# Reshaping a minibinder for a JAB domain-containing protein

The target is a JAB domain-containing protein with this sequence: MKLIDTPIKLNFLKLITRLSLLNNCEICGLGVKNSLFFLKNIAPDKKTGFLVDPIDYFGIFNKSKIDFCFHSHPEGSCNPSSMDIEMSQNALIDFLIFSVRDKKFSLYNPVREETIYFSI

The binder starts as: MKLDPEDRERFLRILEFYAAIDPKIRKIADELKNRFLEGAETAEDPIEFAYELLYELKKAIEQ

Folding the sequences together gives this model.
């Protein structure tokens, strides 16, 4: 059995999957070492986009190093969009994306400029 | 208390995150960066100052 070489805990992935499947809109949030924060999506069209509330983001970032930002795609693939890539690169934060349609994850690393794909 | 260099860098990276949204937000984020860099050194509470700037960003995003 091939182990997935990702810093993301299995229980985080399971929780993201469960909550994504319960929502018609994109969910989003932040992951840190020992905590997963599901945050309010303030995007104008929550079915096709996500934006983390900057107040919530700073409240976490001011206290902790952020390991990744995550969001779900209710109807699309888990491929990072050009905006996902740009946001990830600008913040130097990994992006974890879950496709509800495909039940697949991607993890984009902005330093290596690489995406890995996996399922749980 | 004065904001240490790591906290300053973290705040600036948050503004960079939102600058990717579109040109209007990029312009606002850049203006907020300048205001932060100029004002944080003299602010009585630099963390509260940062939150005030982020509320302006949030209002711009929600328009």
């Amino acid at each position: 059995m091939k182990l997935i070489d990702t810093p993301i805990k299995l229980n985080f992935l399971k929780l993201i999957t469960r909550l994504s499947l319960l929502n018609n809109c994109e969910i989003c949030g932040l992951g840190v070492k020992n905590s997963l924060f599901f945050l309010k999506n303030i995007a104008p069209d929550k079915k096709t986009g996500f934006l983390v509330d900057p107040i919530d983001y700073f409240g976490i970032f001011n206290k902790s190093k952020i390991d990744f930002c995550f969001h779900s795609h209710p109807e699309g693939s888990c491929n990072p969009s050009s905006m996902d890539i740009e946001m990830s690169q600008n913040a130097l934060i990994d992006f974890l994306i879950f496709s509800v349609r495909d039940k697949k994850f991607s993890l984009y690393n902005p330093v290596r400029e690489e995406t890995i794909y996996f399922s749980i | 208390m004065k904001l240490d260099p790591e906290d300053r860098e973290r705040f600036l990276r948050i503004l960079e995150f939102y600058a990717a949204i579109d040109p209007k937000i990029r312009k606002i984020a850049d203006e907020l960066k300048n205001r932060f860099l100029e004002g944080a050194e003299t602010a009585e509470d630099p963390i509260e100052f940062a939150y005030e700037l982020l509320y302006e960003l949030k209002k711009a995003i929600e328009q």

All structures and binding changes described here are computational predictions, not measurements.

## The first and third helices of the binder

What happens when the binder's first helix takes Phe17Met and Ala20Pro? Predicted affinity increases greatly, and this design becomes the running best. Phe17 lies against target Met87, Ala91 and Phe95, whereas Met17 trades Phe95 for Tyr57. Pro20 keeps alanine's contact with target Glu86 but loses Met87, and binder Tyr18 gains target Leu51. Flexible methionine may fit this hydrophobic patch better than a rigid ring, though either swap could account for the gain.

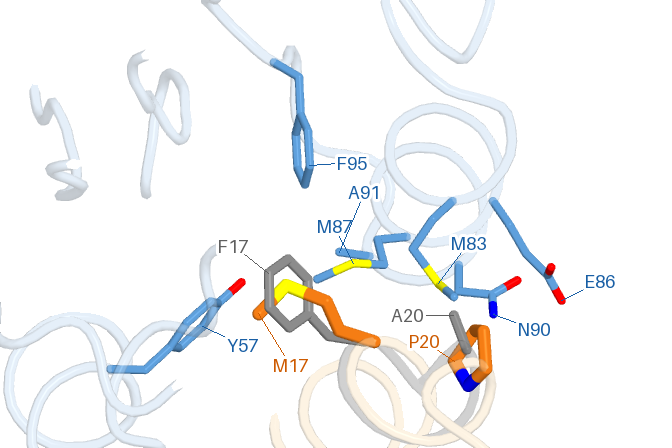
Phe17Met and Ala20Pro near target Tyr57, Glu86, Met87, Ala91 and Phe95, with old side chains gray, new ones orange and target residues blue. Dashes in these pictures mark polar contacts in a single prediction; the text goes by what most predictions agree on, which may be fewer bonds.

How does the third helix respond to Tyr51Met and Leu54Trp? The predicted loss is large, so both are dropped. Binder Tyr51 and Leu54 rest against target Phe58, with Tyr51 also covering Ile55. The new design cannot be placed reliably on the target, so crowding by tryptophan is only a guess.

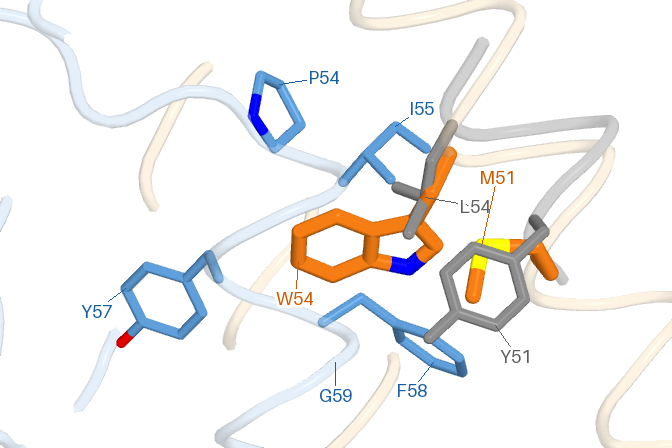
Leu54Trp and Tyr51Met beside target Pro54, Ile55 and Phe58.

What do Glu16Phe and Tyr55Arg do? Predicted affinity stays about level, and the running best stands. Binder position 16 keeps its hydrogen bond to target Asn90, which uses the binder's backbone, but stops packing against it. Arg55 only grazes target Ile55, where tyrosine rested. New contacts from binder Met17 to target Phe95 and binder Pro20 to target Met87 may compensate.

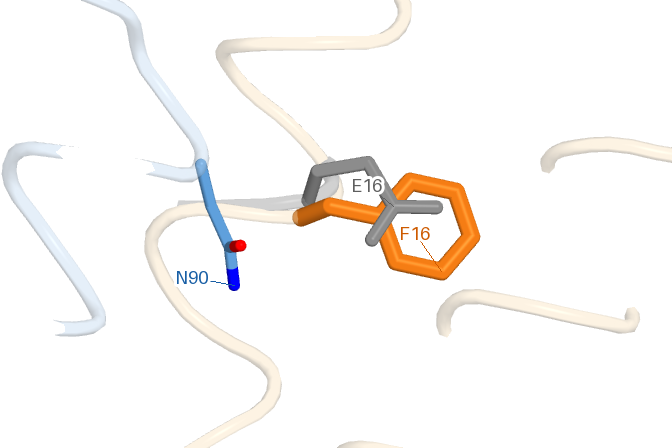
Glu16Phe beside target Asn90.

And if Glu16Leu comes with Ala50Ser? There is little predicted change, and neither is kept. Leu16 meets target Asn90 as glutamate does, and Ser50 retains alanine's contact with target Phe58. Binder Pro20 gains target Met87 while binder Tyr18 loses target Leu51.

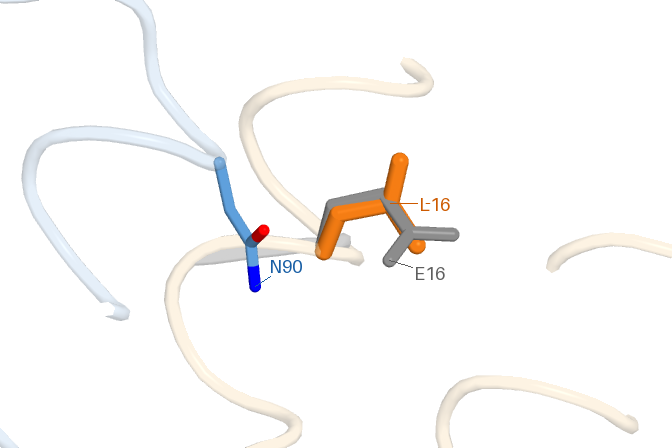
Glu16Leu next to target Asn90.

What follows from Phe11Leu and Ile61Ala? The design is predicted to bind far more weakly and is set aside. Leu11 still reaches target Phe58, but without an aromatic ring. Binder Ile61 sits against target Ile42, while alanine merely brushes Ile42, Pro44 and Leu51. Lost hydrophobic bulk at either position plausibly outweighs the contacts gained elsewhere.

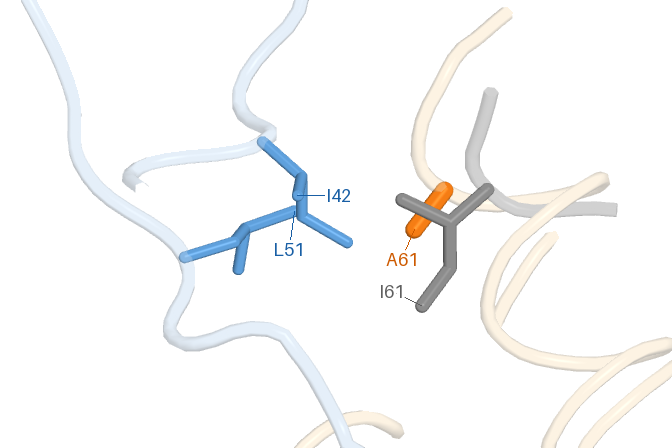
Ile61Ala with target Ile42 and Leu51.

Where do Glu16Ile and Tyr51Leu lead? Predicted affinity is lower, so the running best stays. Ile16 preserves the contacts with target Asn90. Leu51 keeps target Phe58 but gives up Ile55, and binder Leu57 loses target Pro54. Since position 16 has accepted other hydrophobic residues, removing the tyrosine is the likelier cause.

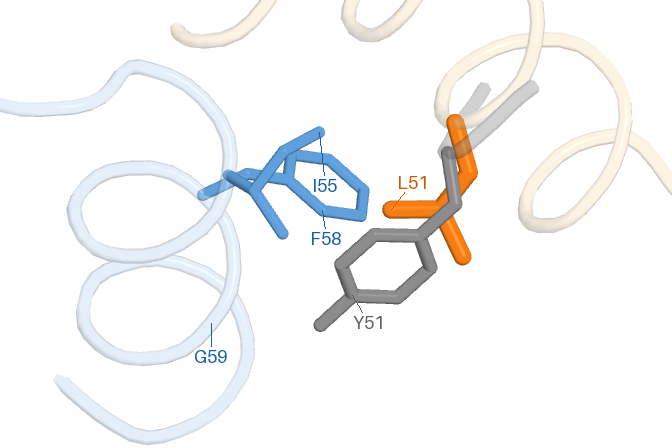
Tyr51Leu near target Ile55, Phe58 and Gly59.

What about Tyr51Phe together with Ile47Asn? Predicted affinity decreases sharply, and the pair is discarded. Phe51 retains the tyrosine's contacts and adds target Gly59. Asn47, however, only skims target Phe58 and Asn62, whereas isoleucine sits against Phe58. A polar amide probably suits that ring poorly, although the missing tyrosine hydroxyl could also matter.

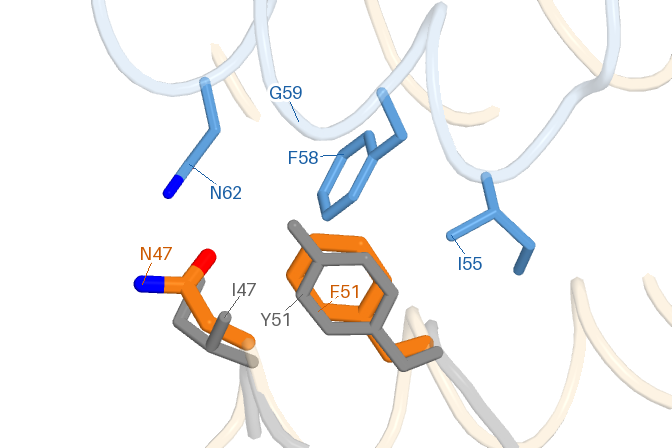
Tyr51Phe and Ile47Asn with target Ile55, Phe58, Gly59 and Asn62.

How do Phe11Asp and Lys58Arg fare? They bring a large predicted loss and go no further. Arg58 keeps lysine's salt bridge to target Asp53, adds Ile55 and no longer puts a like charge close to target Lys40. That looks harmless, so suspicion falls on Asp11, which replaces an aromatic neighbor of target Phe58 with a charge that is costly to bury.

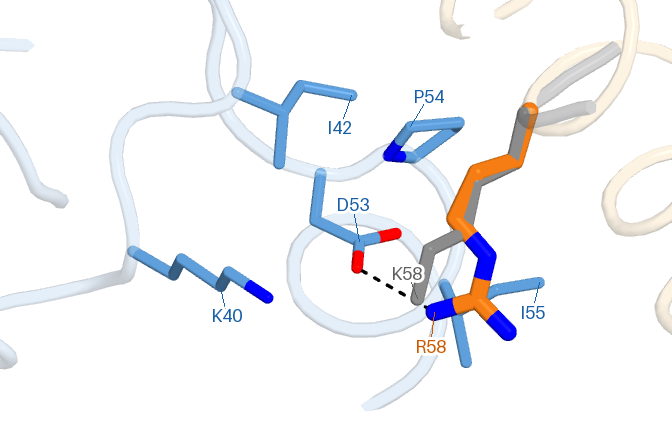
Lys58Arg among target Lys40, Asp53, Pro54 and Ile55.

What comes of Glu16Arg and Leu57Ile? This design is predicted to bind more weakly and is not kept. Arg16 maintains the contacts with target Asn90, but Ile57 hardly reaches target Pro54, against which leucine rests. Binder Tyr18 also stops packing against target Val52. Isoleucine branches closer to the backbone, which may spoil the fit, though the swaps are not tested apart.

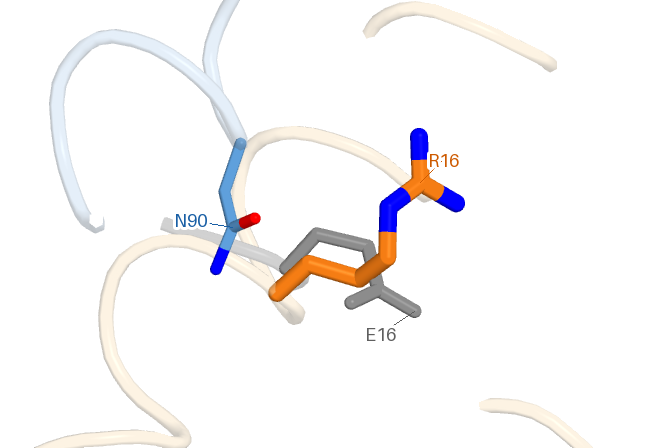
Glu16Arg alongside target Asn90.

## Around the target's Tyr57, Phe58 and Phe61

What does Ile14Met do on its own? Predicted affinity increases, making this the running best. Methionine keeps isoleucine's contacts with target Tyr57, Phe58 and Phe61 and extends to Pro54. Binder Arg10 gains hydrogen bonds to the backbone of target Phe61 and Ser64, and binder Pro20 reaches target Met87. A long, unbranched side chain seems able to thread along these aromatic rings.

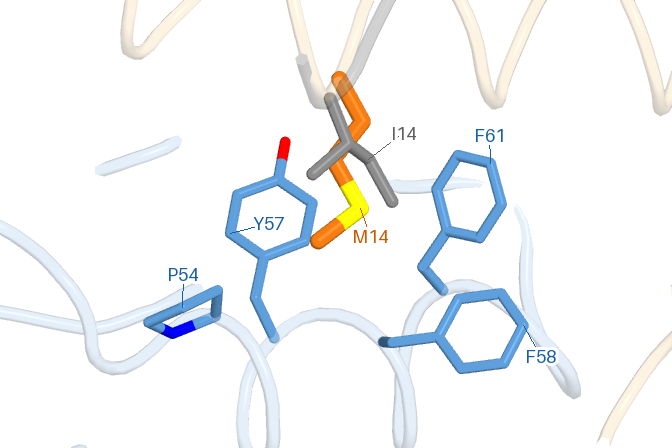
Ile14Met with target Pro54, Tyr57, Phe58 and Phe61.

How does the binder take Arg10Lys, Tyr18Trp and Tyr51His? Predicted affinity decreases, and none is carried forward. Lys10 lacks arginine's hydrogen bonds, and His51 has only a faint hold on target Ile55 and Phe58. Trp18 keeps the hydrogen bond to the backbone of target Val52, but its packing shifts from Leu51 and Val52 toward Tyr57. Binder Met14 also loses target Pro54, leaving several possible causes.

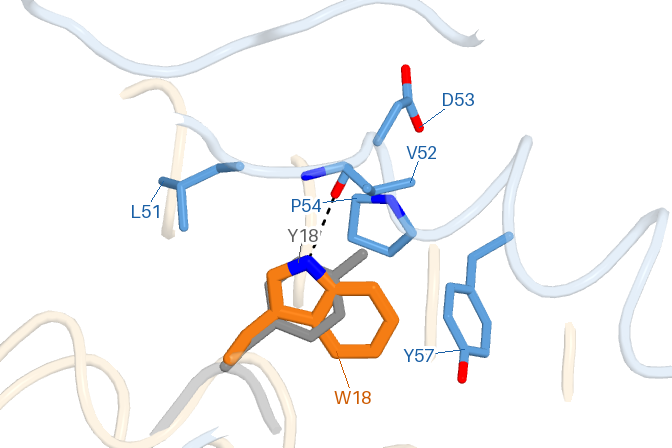
Tyr18Trp near target Leu51, Val52, Pro54 and Tyr57.

What is the effect of Met1Gly, Arg10Gln and Glu16Ala? Predicted binding is essentially unchanged, as is the running best. Gly1 gives up methionine's contacts with target Phe58 and Asn62. Gln10 stays against target Phe61 without arginine's hydrogen bonds, and Ala16 still bonds to target Asn90 through its backbone. The lost contacts appear to contribute little.

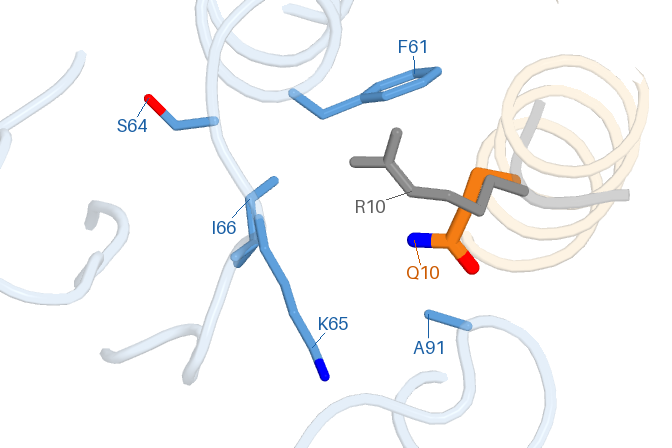
Arg10Gln beside target Phe61 and Ser64.

What if Phe11Ile, Arg13Phe and Met14Glu arrive together? Predicted affinity is far lower, and all are dropped. In the running best, Phe11 and Met14 cover target Phe58 and Phe61, while Arg13 lies along target Ala91 and Leu92. No dependable bound arrangement emerges, so there are no new contacts to compare. Glutamate's charge among aromatic rings is one plausible cause.

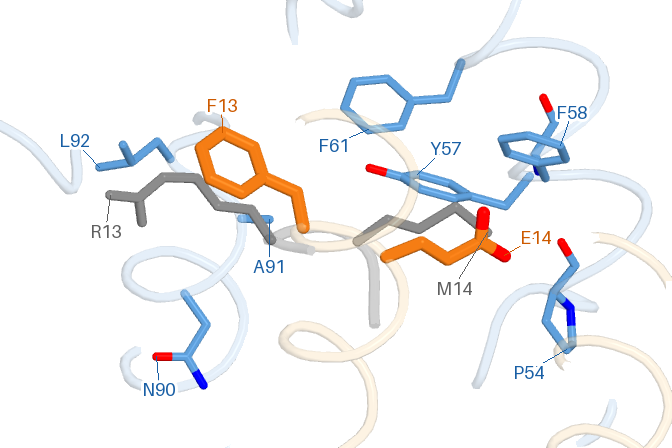
Met14Glu and Arg13Phe with target Tyr57, Phe58, Phe61, Ala91 and Leu92.

## The edges of the interface

Where do Ile21Ala, Arg26His and Ala50Gln take the design? It is predicted to bind more tightly and becomes the running best. Ala21 still touches target Leu51, Gln50 still touches target Phe58, and His26 abandons arginine's salt bridge to target Glu86. Binder Glu62 gains target Ile42, while binder Arg13 loses a hydrogen bond to target Asn90. These contacts do not clearly explain the gain, but they suggest the salt bridge is dispensable.

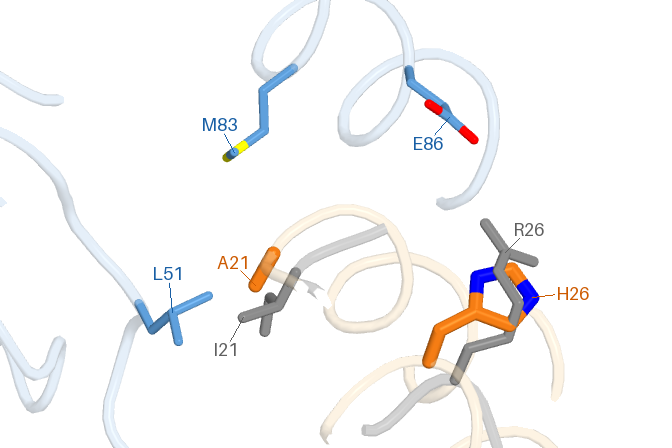
Ile21Ala and Arg26His near target Leu51, Met83 and Glu86.

How does Glu62Leu alone compare? Predicted affinity holds about steady, and glutamate stays. Leucine only brushes target Ile42, where glutamate makes fuller contact, so it apparently finds little hydrophobic surface to bury.

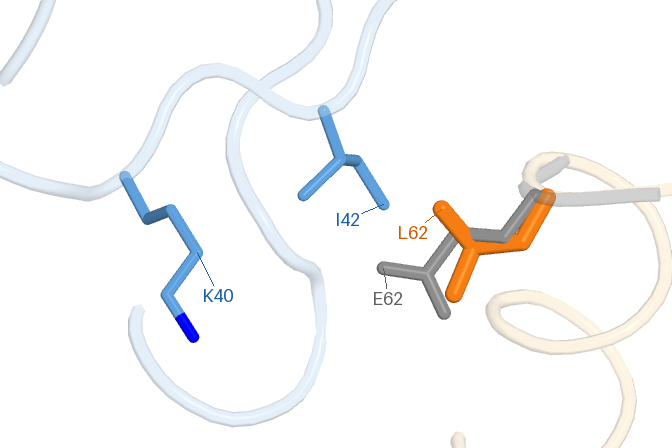
Glu62Leu beside target Lys40 and Ile42.

What results from Arg10Glu, Tyr51Leu and Glu62Asp? There is a predicted loss, and the running best stands. Glu10 lacks arginine's hydrogen bonds, Asp62 scarcely reaches target Ile42, and binder Met14 loses target Phe61. Leu51 again gives up target Ile55. The recurrence points toward position 51, without isolating it.

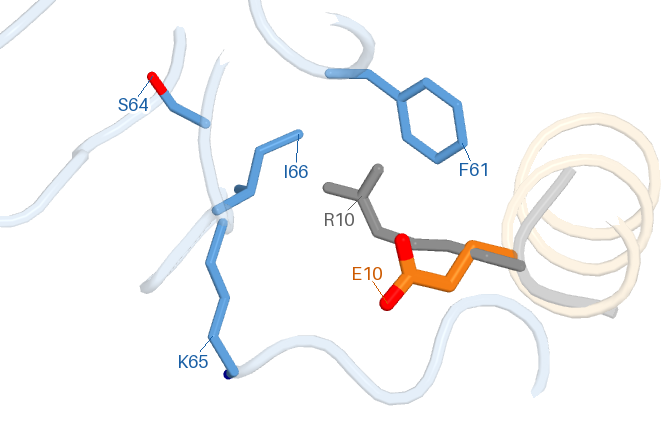
Arg10Glu with target Phe61, Ser64 and Lys65.

What does the single swap Ala21Leu bring? Predicted affinity decreases, so alanine remains. Both side chains touch target Leu51, but with leucine, binder Tyr18 loses its packing against target Val52 and binder Glu62 loses target Ile42. The extra bulk may nudge neighboring contacts out of place.

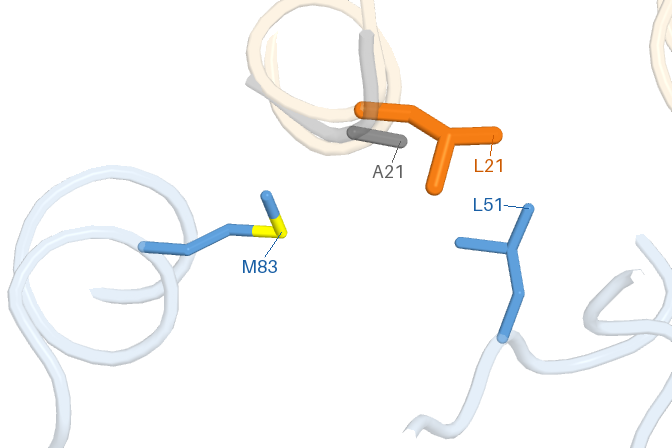
Ala21Leu near target Leu51 and Met83.

## The center, around the target's Pro54 and Phe58

How do Arg13Leu, Met14Trp and Ile47Asn work together? The design is predicted to bind much more weakly and is discarded. Leu13 leaves target Ala91 and Leu92, and Asn47 has no lasting contact with the target. Trp14 meets the same residues as methionine, but binder Met17 loses target Met87 and binder Leu54 loses target Pro54. Tryptophan may wedge the surfaces apart, although Asn47 also appears in an earlier large loss.

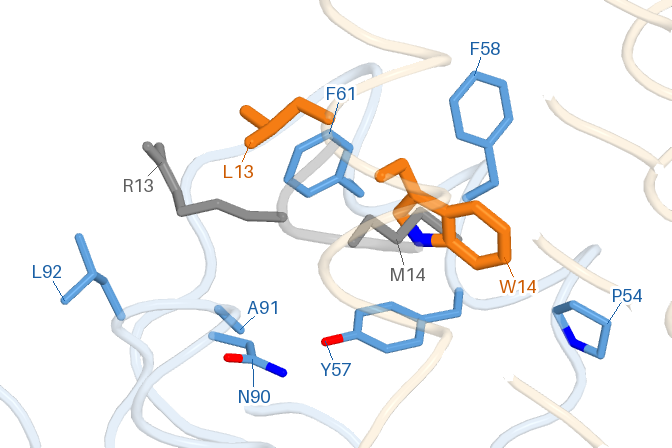
Met14Trp and Arg13Leu among target Pro54, Phe58, Phe61, Ala91 and Leu92.

What happens with Arg10Lys and Leu54Val? Predicted affinity is about the same, and neither is adopted. Lys10 stays against target Phe61 without arginine's hydrogen bonds. Val54 keeps target Pro54 and Phe58 and adds Ile55, while binder Ile47 loses target Phe58 and binder Tyr51 loses target Ile55. The packing seems to be redistributed at little cost.

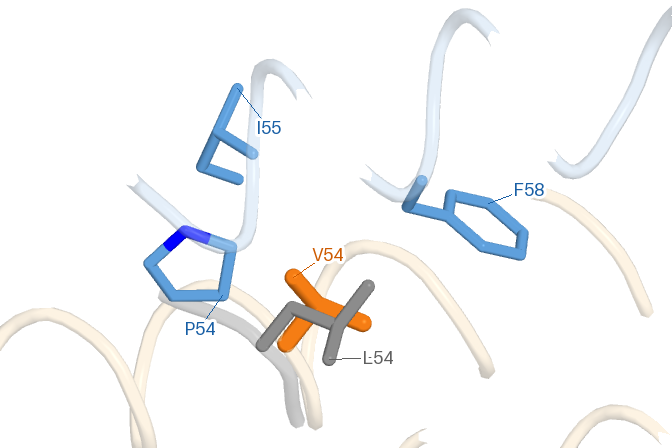
Leu54Val with target Pro54, Ile55 and Phe58.

## The whole interface

The best design overall carries Ile14Met, Phe17Met, Ala20Pro, Ile21Ala, Arg26His and Ala50Gln. Its predicted affinity is far higher than that of the starting binder, and its interface is modelled with confidence.

Its sequence is: MKLDPEDRERFLRMLEMYAPADPKIHKIADELKNRFLEGAETAEDPIEFQYELLYELKKAIEQ

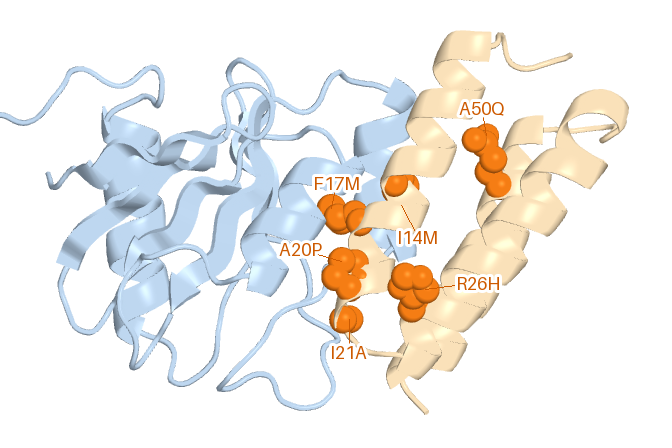
The final complex, with the target pale blue, the binder pale orange and side chains that differ from the start as orange spheres.

The predictions favor a binder that covers the target's hydrophobic stretch of Pro54, Ile55, Tyr57, Phe58 and Phe61 and reaches across to Met87 and Ala91. On the binder's first helix, they favor flexible methionine at 14 and small alanine at 21, each supported by a single swap, along with Met17 and Pro20 as a pair. They also favor keeping aromatic Phe11 against target Phe58, and Tyr18 hydrogen-bonded to the backbone of target Val52.

On the binder's third helix, the favored pattern is tyrosine at 51, aliphatic side chains at 47, 54, 57 and 61, and a positive charge at 58 facing target Asp53, though this evidence comes from combined swaps. Binder positions 1, 10, 16 and 62 appear more forgiving.

The predictions argue against acidic residues at binder positions 11 and 14, asparagine at 47, tryptophan at 14 or 54, leucine at 21, and shrinking 11, 51 or 61. Overall, they favor nonpolar side chains that fill the available space without pushing their neighbors off the target.